# Shaping a minibinder against a homing endonuclease

A lone histidine sits among the leucines and isoleucines of one largely hydrophobic patch on a homing endonuclease from Jimgerdemannia flammicorona. That patch was the site for a 79-residue helical minibinder.

The target: MGVKLIPEGHIMYLLLSPIALAHWIMSDGQSHGNLGLFLCTHSFSIPDVVRLMNVLMVRYNLDCTLRMDHGKYPMIYIQARSMPKLQTIVSSYMDPSMLYKIQHIPPKMSISLSLE

The starting binder: SMSLEEEFDLTIKGAKSFIDSVEGKDPEAAKDPLFIKLKKLVKKVEKEGKSDKKKMKEDLHQIISLVFALIKKYNSQNQ

Predicted structure:
Amino acid sequence: MGVKLIPEGHIMYLLLSPIALAHWIMSDGQSHGNLGLFLCTHSFSIPDVVRLMNVLMVRYNLDCTLRMDHGKYPMIYIQARSMPKLQTIVSSYMDPSMLYKIQHIPPKMSISLSLE
Amino acid sequence: SMSLEEEFDLTIKGAKSFIDSVEGKDPEAAKDPLFIKLKKLVKKVEKEGKSDKKKMKEDLHQIISLVFALIKKYNSQNQ
Repeated sequence: MGVKLIPEGHIMYLLLSPIALAHWIMSDGQSHGNLGLFLCTHSFSIPDVVRLMNVLMVRYNLDCTLRMDHGKYPMIYIQARSMPKLQTIVSSYMDPSMLYKIQHIPPKMSISLSLE
Repeated sequence: SMSLEEEFDLTIKGAKSFIDSVEGKDPEAAKDPLFIKLKKLVKKVEKEGKSDKKKMKEDLHQIISLVFALIKKYNSQNQ
């Protein structure tokens, strides 16, 4: 009876919509100094975190890595290079007061400004 | 990018599959008031359909909030 309620992989693919991803970022996201984004996954086992990462990478083509908080707790780190794509996916579903969580300063933006 | 109508369909399908999975695997979780609220909401939202985009977004946010709350609750109990 202590079976986890983590949805199976195909159910997770269905449930992790742009609205769901926005909700997850607002509730458990932490900006990495205007670079990438940490998603807190303390409630999940390592295999379940990997399933979540696979959805992010396969469905949304977001580059992410597994990070271990204090060597114990898995976190998903969405790489800085994927942040522009993440913004286009979720920004319209986020509360404006929480958009700071997905703010980042892209290196290509500074190059683009100098080339104008 | 996915249209709101596509996201509505996927979310309803996913929520119904999640509900079926919980009822098949964990009868005690299926008695949880949050789970009962999720089932009622999914039925209501499915019947209301896609006539109002603002209401669709609000309803999908509510469904997702309940699903995540249930996942967090029952994963925390296992660890």

Every structure and binding outcome here came from computation, not measurement. Each mutant was compared with the template, meaning the best design up to that point.

At the start, the binder's first helix ran past the target's I11, L14 and S17 to I19. Its fourth helix lay against the target's I19, A20 and that histidine, H23.

## 1. E to M at position 7

For predicted binding, E to M at position 7 was beneficial, and it became the template. In the first helix, the glutamate had hydrogen-bonded to the target's S17, Y93 and I19 backbone. Methionine gave up those bonds but nestled against all three residues and P18. Burying a charge there may have cost more than the bonds repaid.

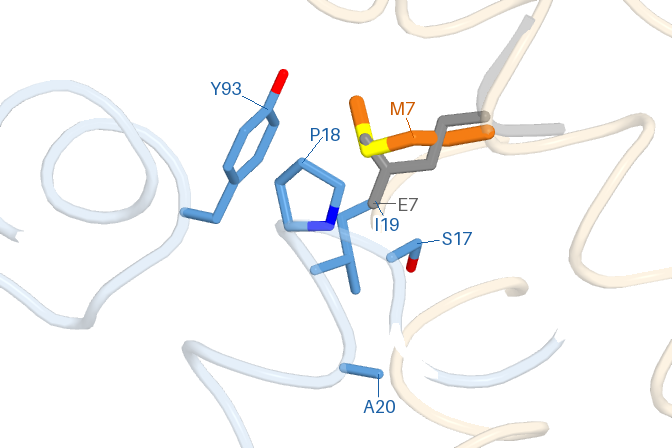
E to M at position 7 near the target's S17, I19 and Y93, with the old side chain gray, the new one orange and target residues blue. The close-ups each come from a single predicted structure, whose polar contacts are dashed; a bond that most other predictions lack is treated as absent in the text.

## 2. T to I at position 11

The model suggested that T to I at position 11 left affinity lower than before, so the template stayed. Threonine, in the first helix, had only grazed the target's L14 and S17. Isoleucine pressed against S17 and I19, while the binder's I71 lost the target's F44. The bulkier side chain may have disturbed the fit.

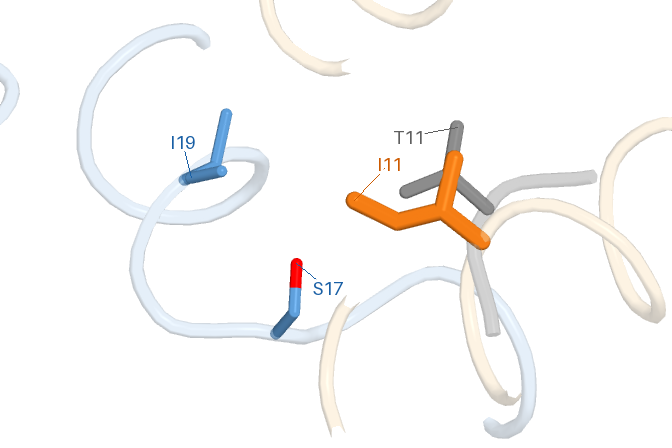
T to I at position 11, with the target's S17 and I19.

## 3. Q to Y at position 79

Following Q to Y at position 79, predicted binding was essentially unaltered, and the change was not kept. The binder's last residue had hydrogen-bonded to the backbone of the target's S43, whereas tyrosine found no lasting partner. A bond from a loose chain end was probably worth little.

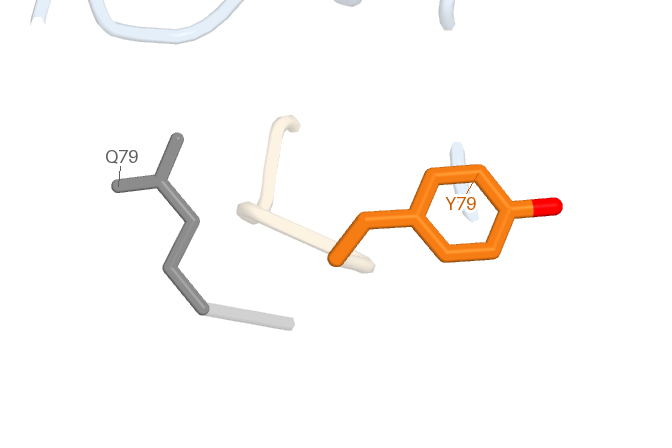
Q to Y at position 79, with the old binder overlaid on the new pose and no target residue near enough to draw.

## 4. I to V at position 64, Y to L at position 74

Together, I to V at position 64 and Y to L at position 74 lowered predicted affinity, and both were dropped. In the fourth helix, valine kept isoleucine's contacts with the target's A20 and H23 and added I19. Leucine lost tyrosine's contact with the target's L5, as did the binder's A29. That loss was a plausible cause, but this mutant could not separate the changes.

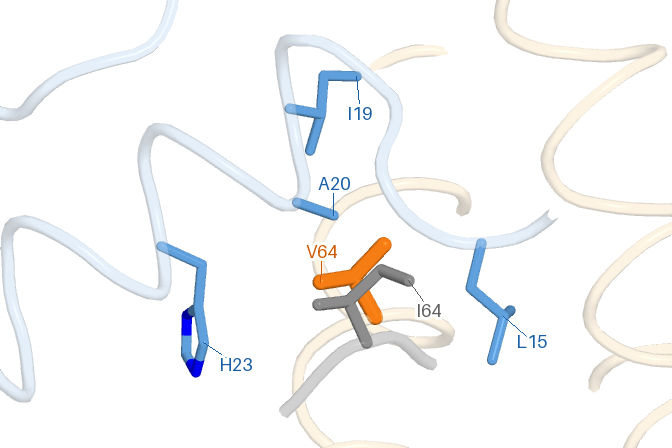
I to V at position 64, with the target's L15, I19, A20 and H23.

## 5. L to H at position 10

With L to H at position 10, the target was predicted to be held about equally tightly, so the template stood. Leucine had brushed the target's L14 and R59 from the first helix, and histidine settled against L14. This seemed a tolerant spot at the rim.

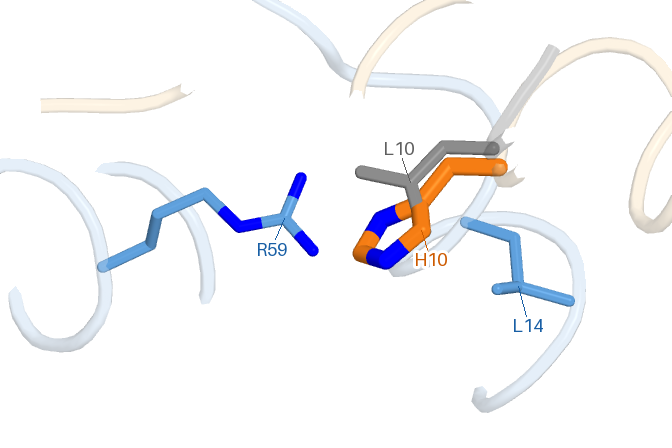
L to H at position 10, with the target's L14 and R59.

## 6. M to W at position 2, N to I at position 78

For the mutant with M to W at position 2 and N to I at position 78, predicted binding strength shrank drastically, and it was discarded. Near opposite ends of the binder, methionine had rested on the target's P18 and asparagine had skimmed its G2, V3 and K4. The mutant could not be placed reliably on the target, leaving no contacts to show which change was responsible.

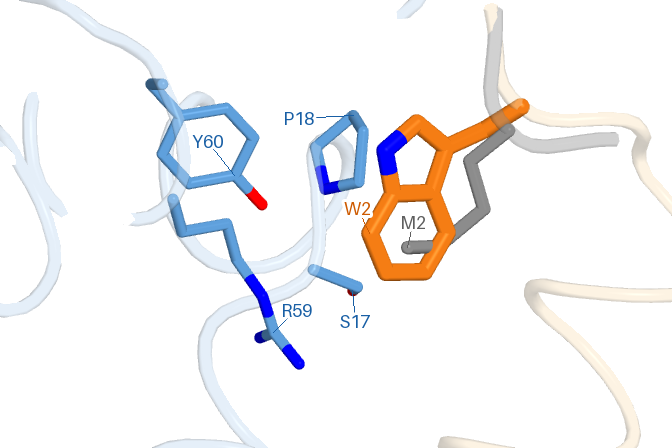
M to W at position 2, with the target's S17, P18, R59 and Y60.

## 7. H to F at position 61

As far as predicted binding went, H to F at position 61 was beneficial, and it joined the template. From the fourth helix, histidine had touched the target's I19 and Y93 and hydrogen-bonded to the Y93 backbone. Phenylalanine lay against I19, H23 and M26 instead, and the binder's M2 reached the target's R59. This greasy corner may have been a poor home for histidine's polar ring.

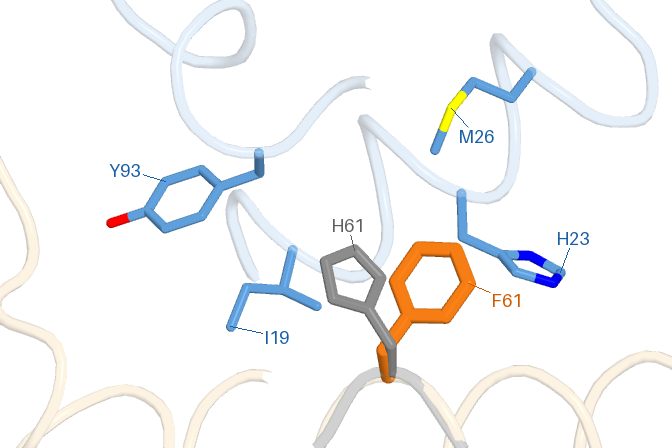
H to F at position 61, with the target's I19, H23, M26 and Y93.

## 8. M to Q at position 7

The model suggested that M to Q at position 7 left affinity higher than before, making this the template. Glutamine kept methionine's contacts with the target's S17, P18 and I19, and restored hydrogen bonds to Y93 and the I19 backbone. The order of glutamate, methionine and glutamine implied that the site favored a neutral side chain, ideally one that could hydrogen-bond.

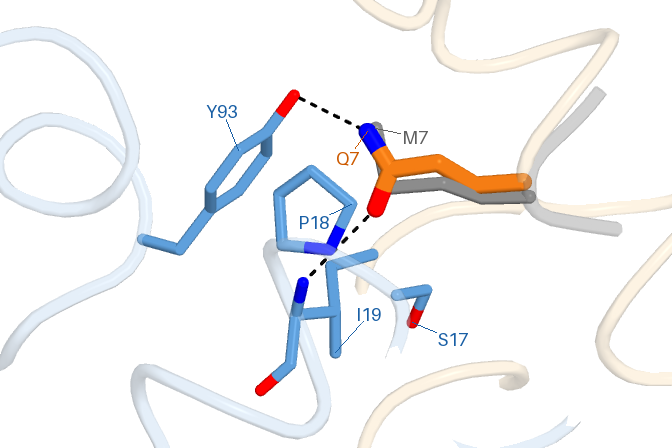
M to Q at position 7, with the target's S17, P18, I19 and Y93.

## 9. D to E at position 26, S to H at position 65

After D to E at position 26 and S to H at position 65, predicted binding was much the same, and neither was kept. The longer glutamate reached from a binder loop to the target's V3 and L5, which aspartate had hardly met. Histidine touched the target's H23 as serine had, while the binder's F68 lost that contact. Gains and losses may have cancelled.

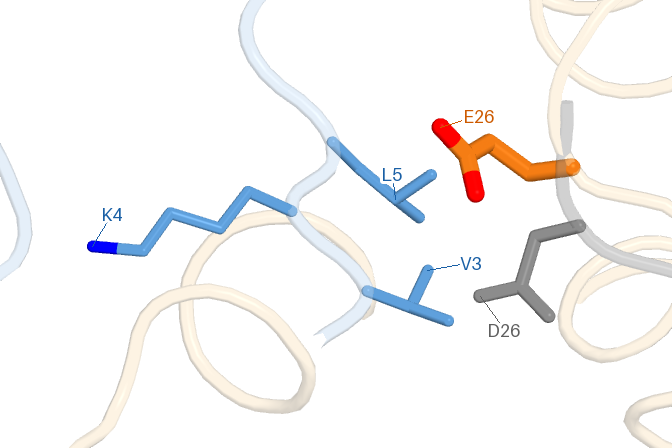
D to E at position 26, with the target's V3, K4 and L5.

## 10. I to V at position 64

On its own, I to V at position 64 kept predicted affinity about unchanged, and the template stayed. Valine, one carbon smaller, still met the target's A20 and H23. That pointed toward position 74 as the trouble in mutant 4, although the template had changed since.

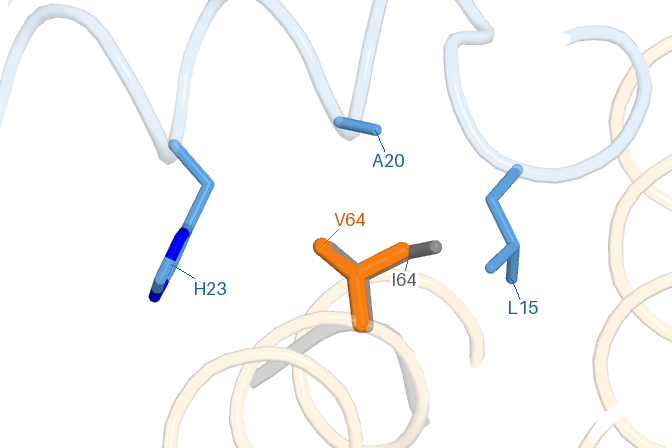
I to V at position 64, with the target's L15, A20 and H23.

## 11. F to T at position 61

With F to T at position 61, the model had the target held about as tightly, and phenylalanine was retained. Threonine lost the target's H23 and M26 and scarcely reached I19. The aromatic contacts thus looked dispensable, and the earlier gain may have owed more to removing histidine.

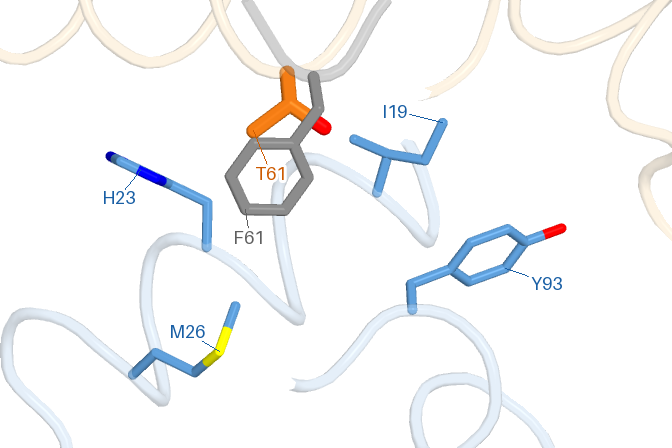
F to T at position 61, with the target's I19, H23, M26 and Y93.

## 12. G to P at position 14

For the G to P mutant at position 14, predicted binding strength shrank, and it was set aside. Proline leaned on the target's L14 and L15, which glycine had only approached. But the binder shifted, its K13 losing the target's L14 and its S17 losing the target's I11. Proline lacks the backbone NH that a helix relies on, so it probably distorted the first helix.

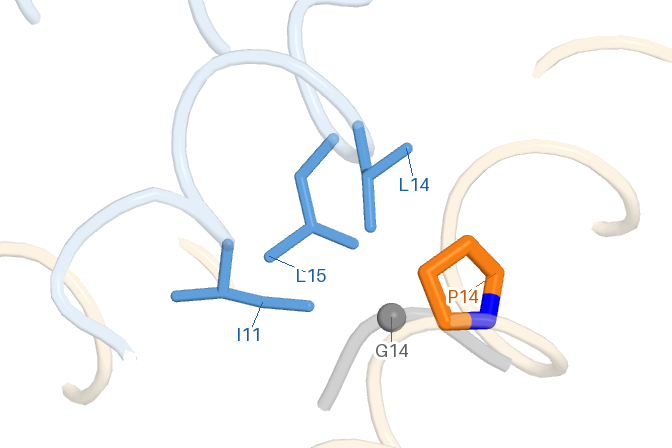
G to P at position 14, with the target's I11, L14 and L15.

## 13. A to M at position 29

For predicted binding, A to M at position 29 was neutral and was not carried forward. In the second helix, methionine traded alanine's contact with the target's L5 for one with I6, apparently an even exchange. The binder's Y74 also lost the target's L5, so that contact alone was unlikely to explain mutant 4.

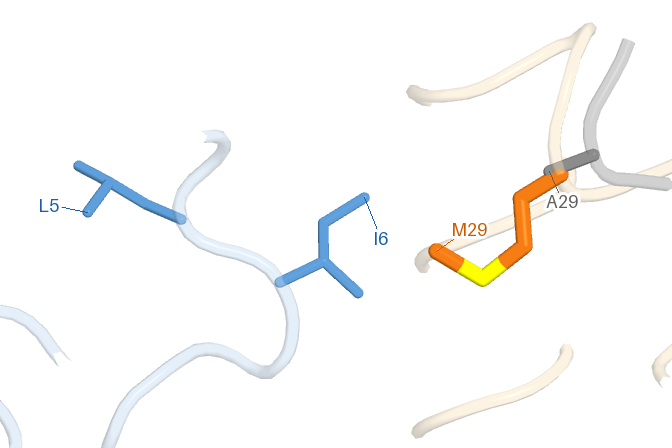
A to M at position 29, with the target's L5 and I6.

## 14. S to Y at position 21, D to I at position 26

The model suggested that S to Y at position 21 with D to I at position 26 left affinity higher, and both entered the template. Serine, in the first helix, had been at the fringe of the target's I11. Tyrosine reached the target's I6 and P7 and hydrogen-bonded to its L5 backbone. Isoleucine covered the target's L5 and I6, where aspartate had made little contact.

The binder shifted too, its F18 moving from the target's P7 to I6. Covering this hydrophobic loop likely helped, though neither change could be credited alone.

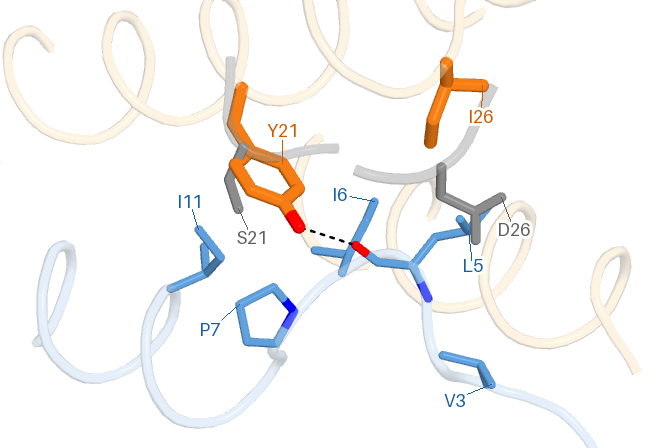
S to Y at position 21 and D to I at position 26, with the target's V3, L5, I6, P7 and I11.

## 15. I to V at position 71

Following I to V at position 71, predicted binding was about unaltered, so isoleucine stayed. Both side chains met the target's I6, E8 and I11 from the fourth helix, suggesting that the extra carbon mattered little.

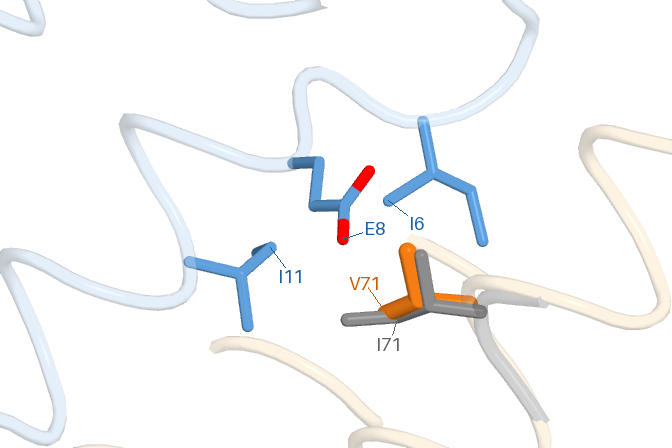
I to V at position 71, with the target's I6, E8 and I11.

## 16. G to N at position 14

G to N at position 14 raised predicted affinity and became the template. Asparagine filled the gap that glycine had left beside the target's L14 and L15, and hydrogen-bonded to the L14 backbone. The binder's L10 also gained the target's L15, though its K57 lost a bond to the target's S92 backbone. Proline had reached the same leucines, so the new hydrogen bond and an intact helix probably made the difference.

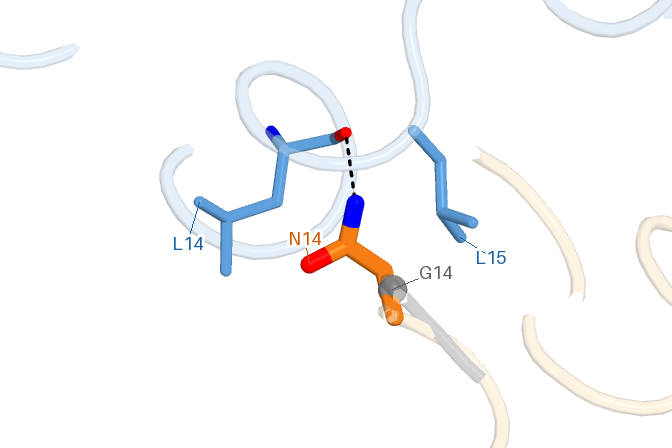
G to N at position 14, with the target's L14 and L15.

## 17. I to R at position 26

With I to R at position 26, the target was predicted to be held far more weakly, and isoleucine remained. Arginine abandoned the target's L5 and I6 and only grazed E8. The binder's M2 and L10 lost target contacts as well, and a salt bridge from its K72 to the target's D28 did not compensate. A long, charged side chain seemed unable to replace the hydrophobic cover.

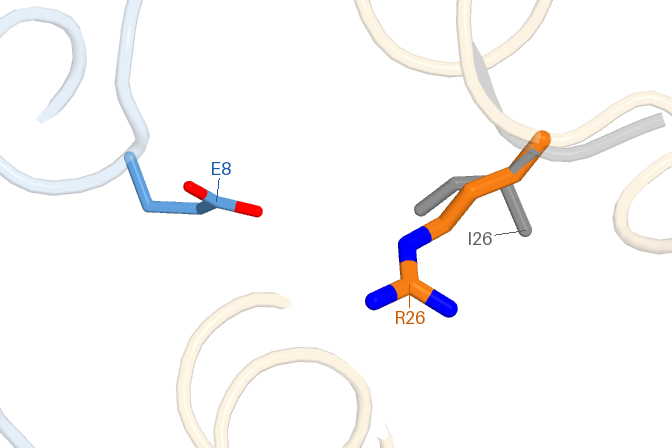
I to R at position 26, with the old binder overlaid on the new pose and the target's E8 drawn.

## What this target wants

The best design was mutant 16, carrying Q7, N14, Y21, I26 and F61. It had a confidently modelled interface and was predicted to bind far better than the start.

Its sequence: SMSLEEQFDLTIKNAKSFIDYVEGKIPEAAKDPLFIKLKKLVKKVEKEGKSDKKKMKEDLFQIISLVFALIKKYNSQNQ

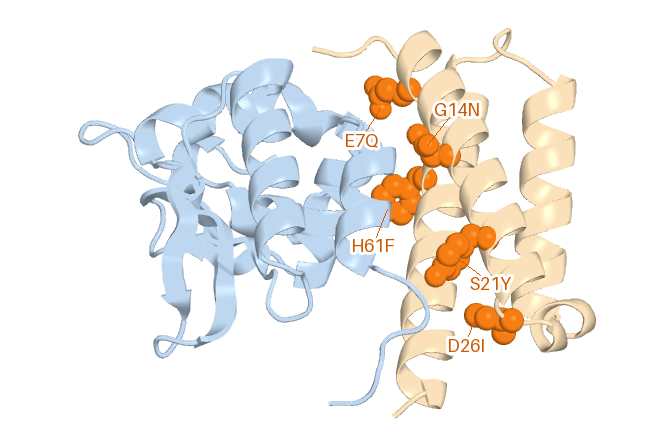
The final complex, with the target pale blue, the binder pale orange and side chains that differ from the start as orange spheres.

The predictions favored neutral hydrogen-bonding side chains along the binder's first helix: glutamine at 7 for the target's Y93 and I19 backbone, and asparagine at 14 for its L14 backbone. They also favored tyrosine at 21 paired with isoleucine at 26 over the target's L5 to P7 loop.

The fourth helix supplied a hydrophobic face, with the binder's F61, I64, F68 and I71 spanning the target from I6 to M26. Size there looked flexible, since threonine served at 61 and valine at 64 or 71. The binder's K72 added a salt bridge to the target's E8, and its N75 bonded to the target's L5 and I6 backbone, though neither was varied.

The predictions argued against glutamate at 7, isoleucine at 11, proline at 14, arginine at 26 and histidine at 61, as well as the paired changes at 2 and 78 and at 64 and 74. Overall, they favored covering the target's hydrophobic residues and meeting its exposed backbone with uncharged polar groups.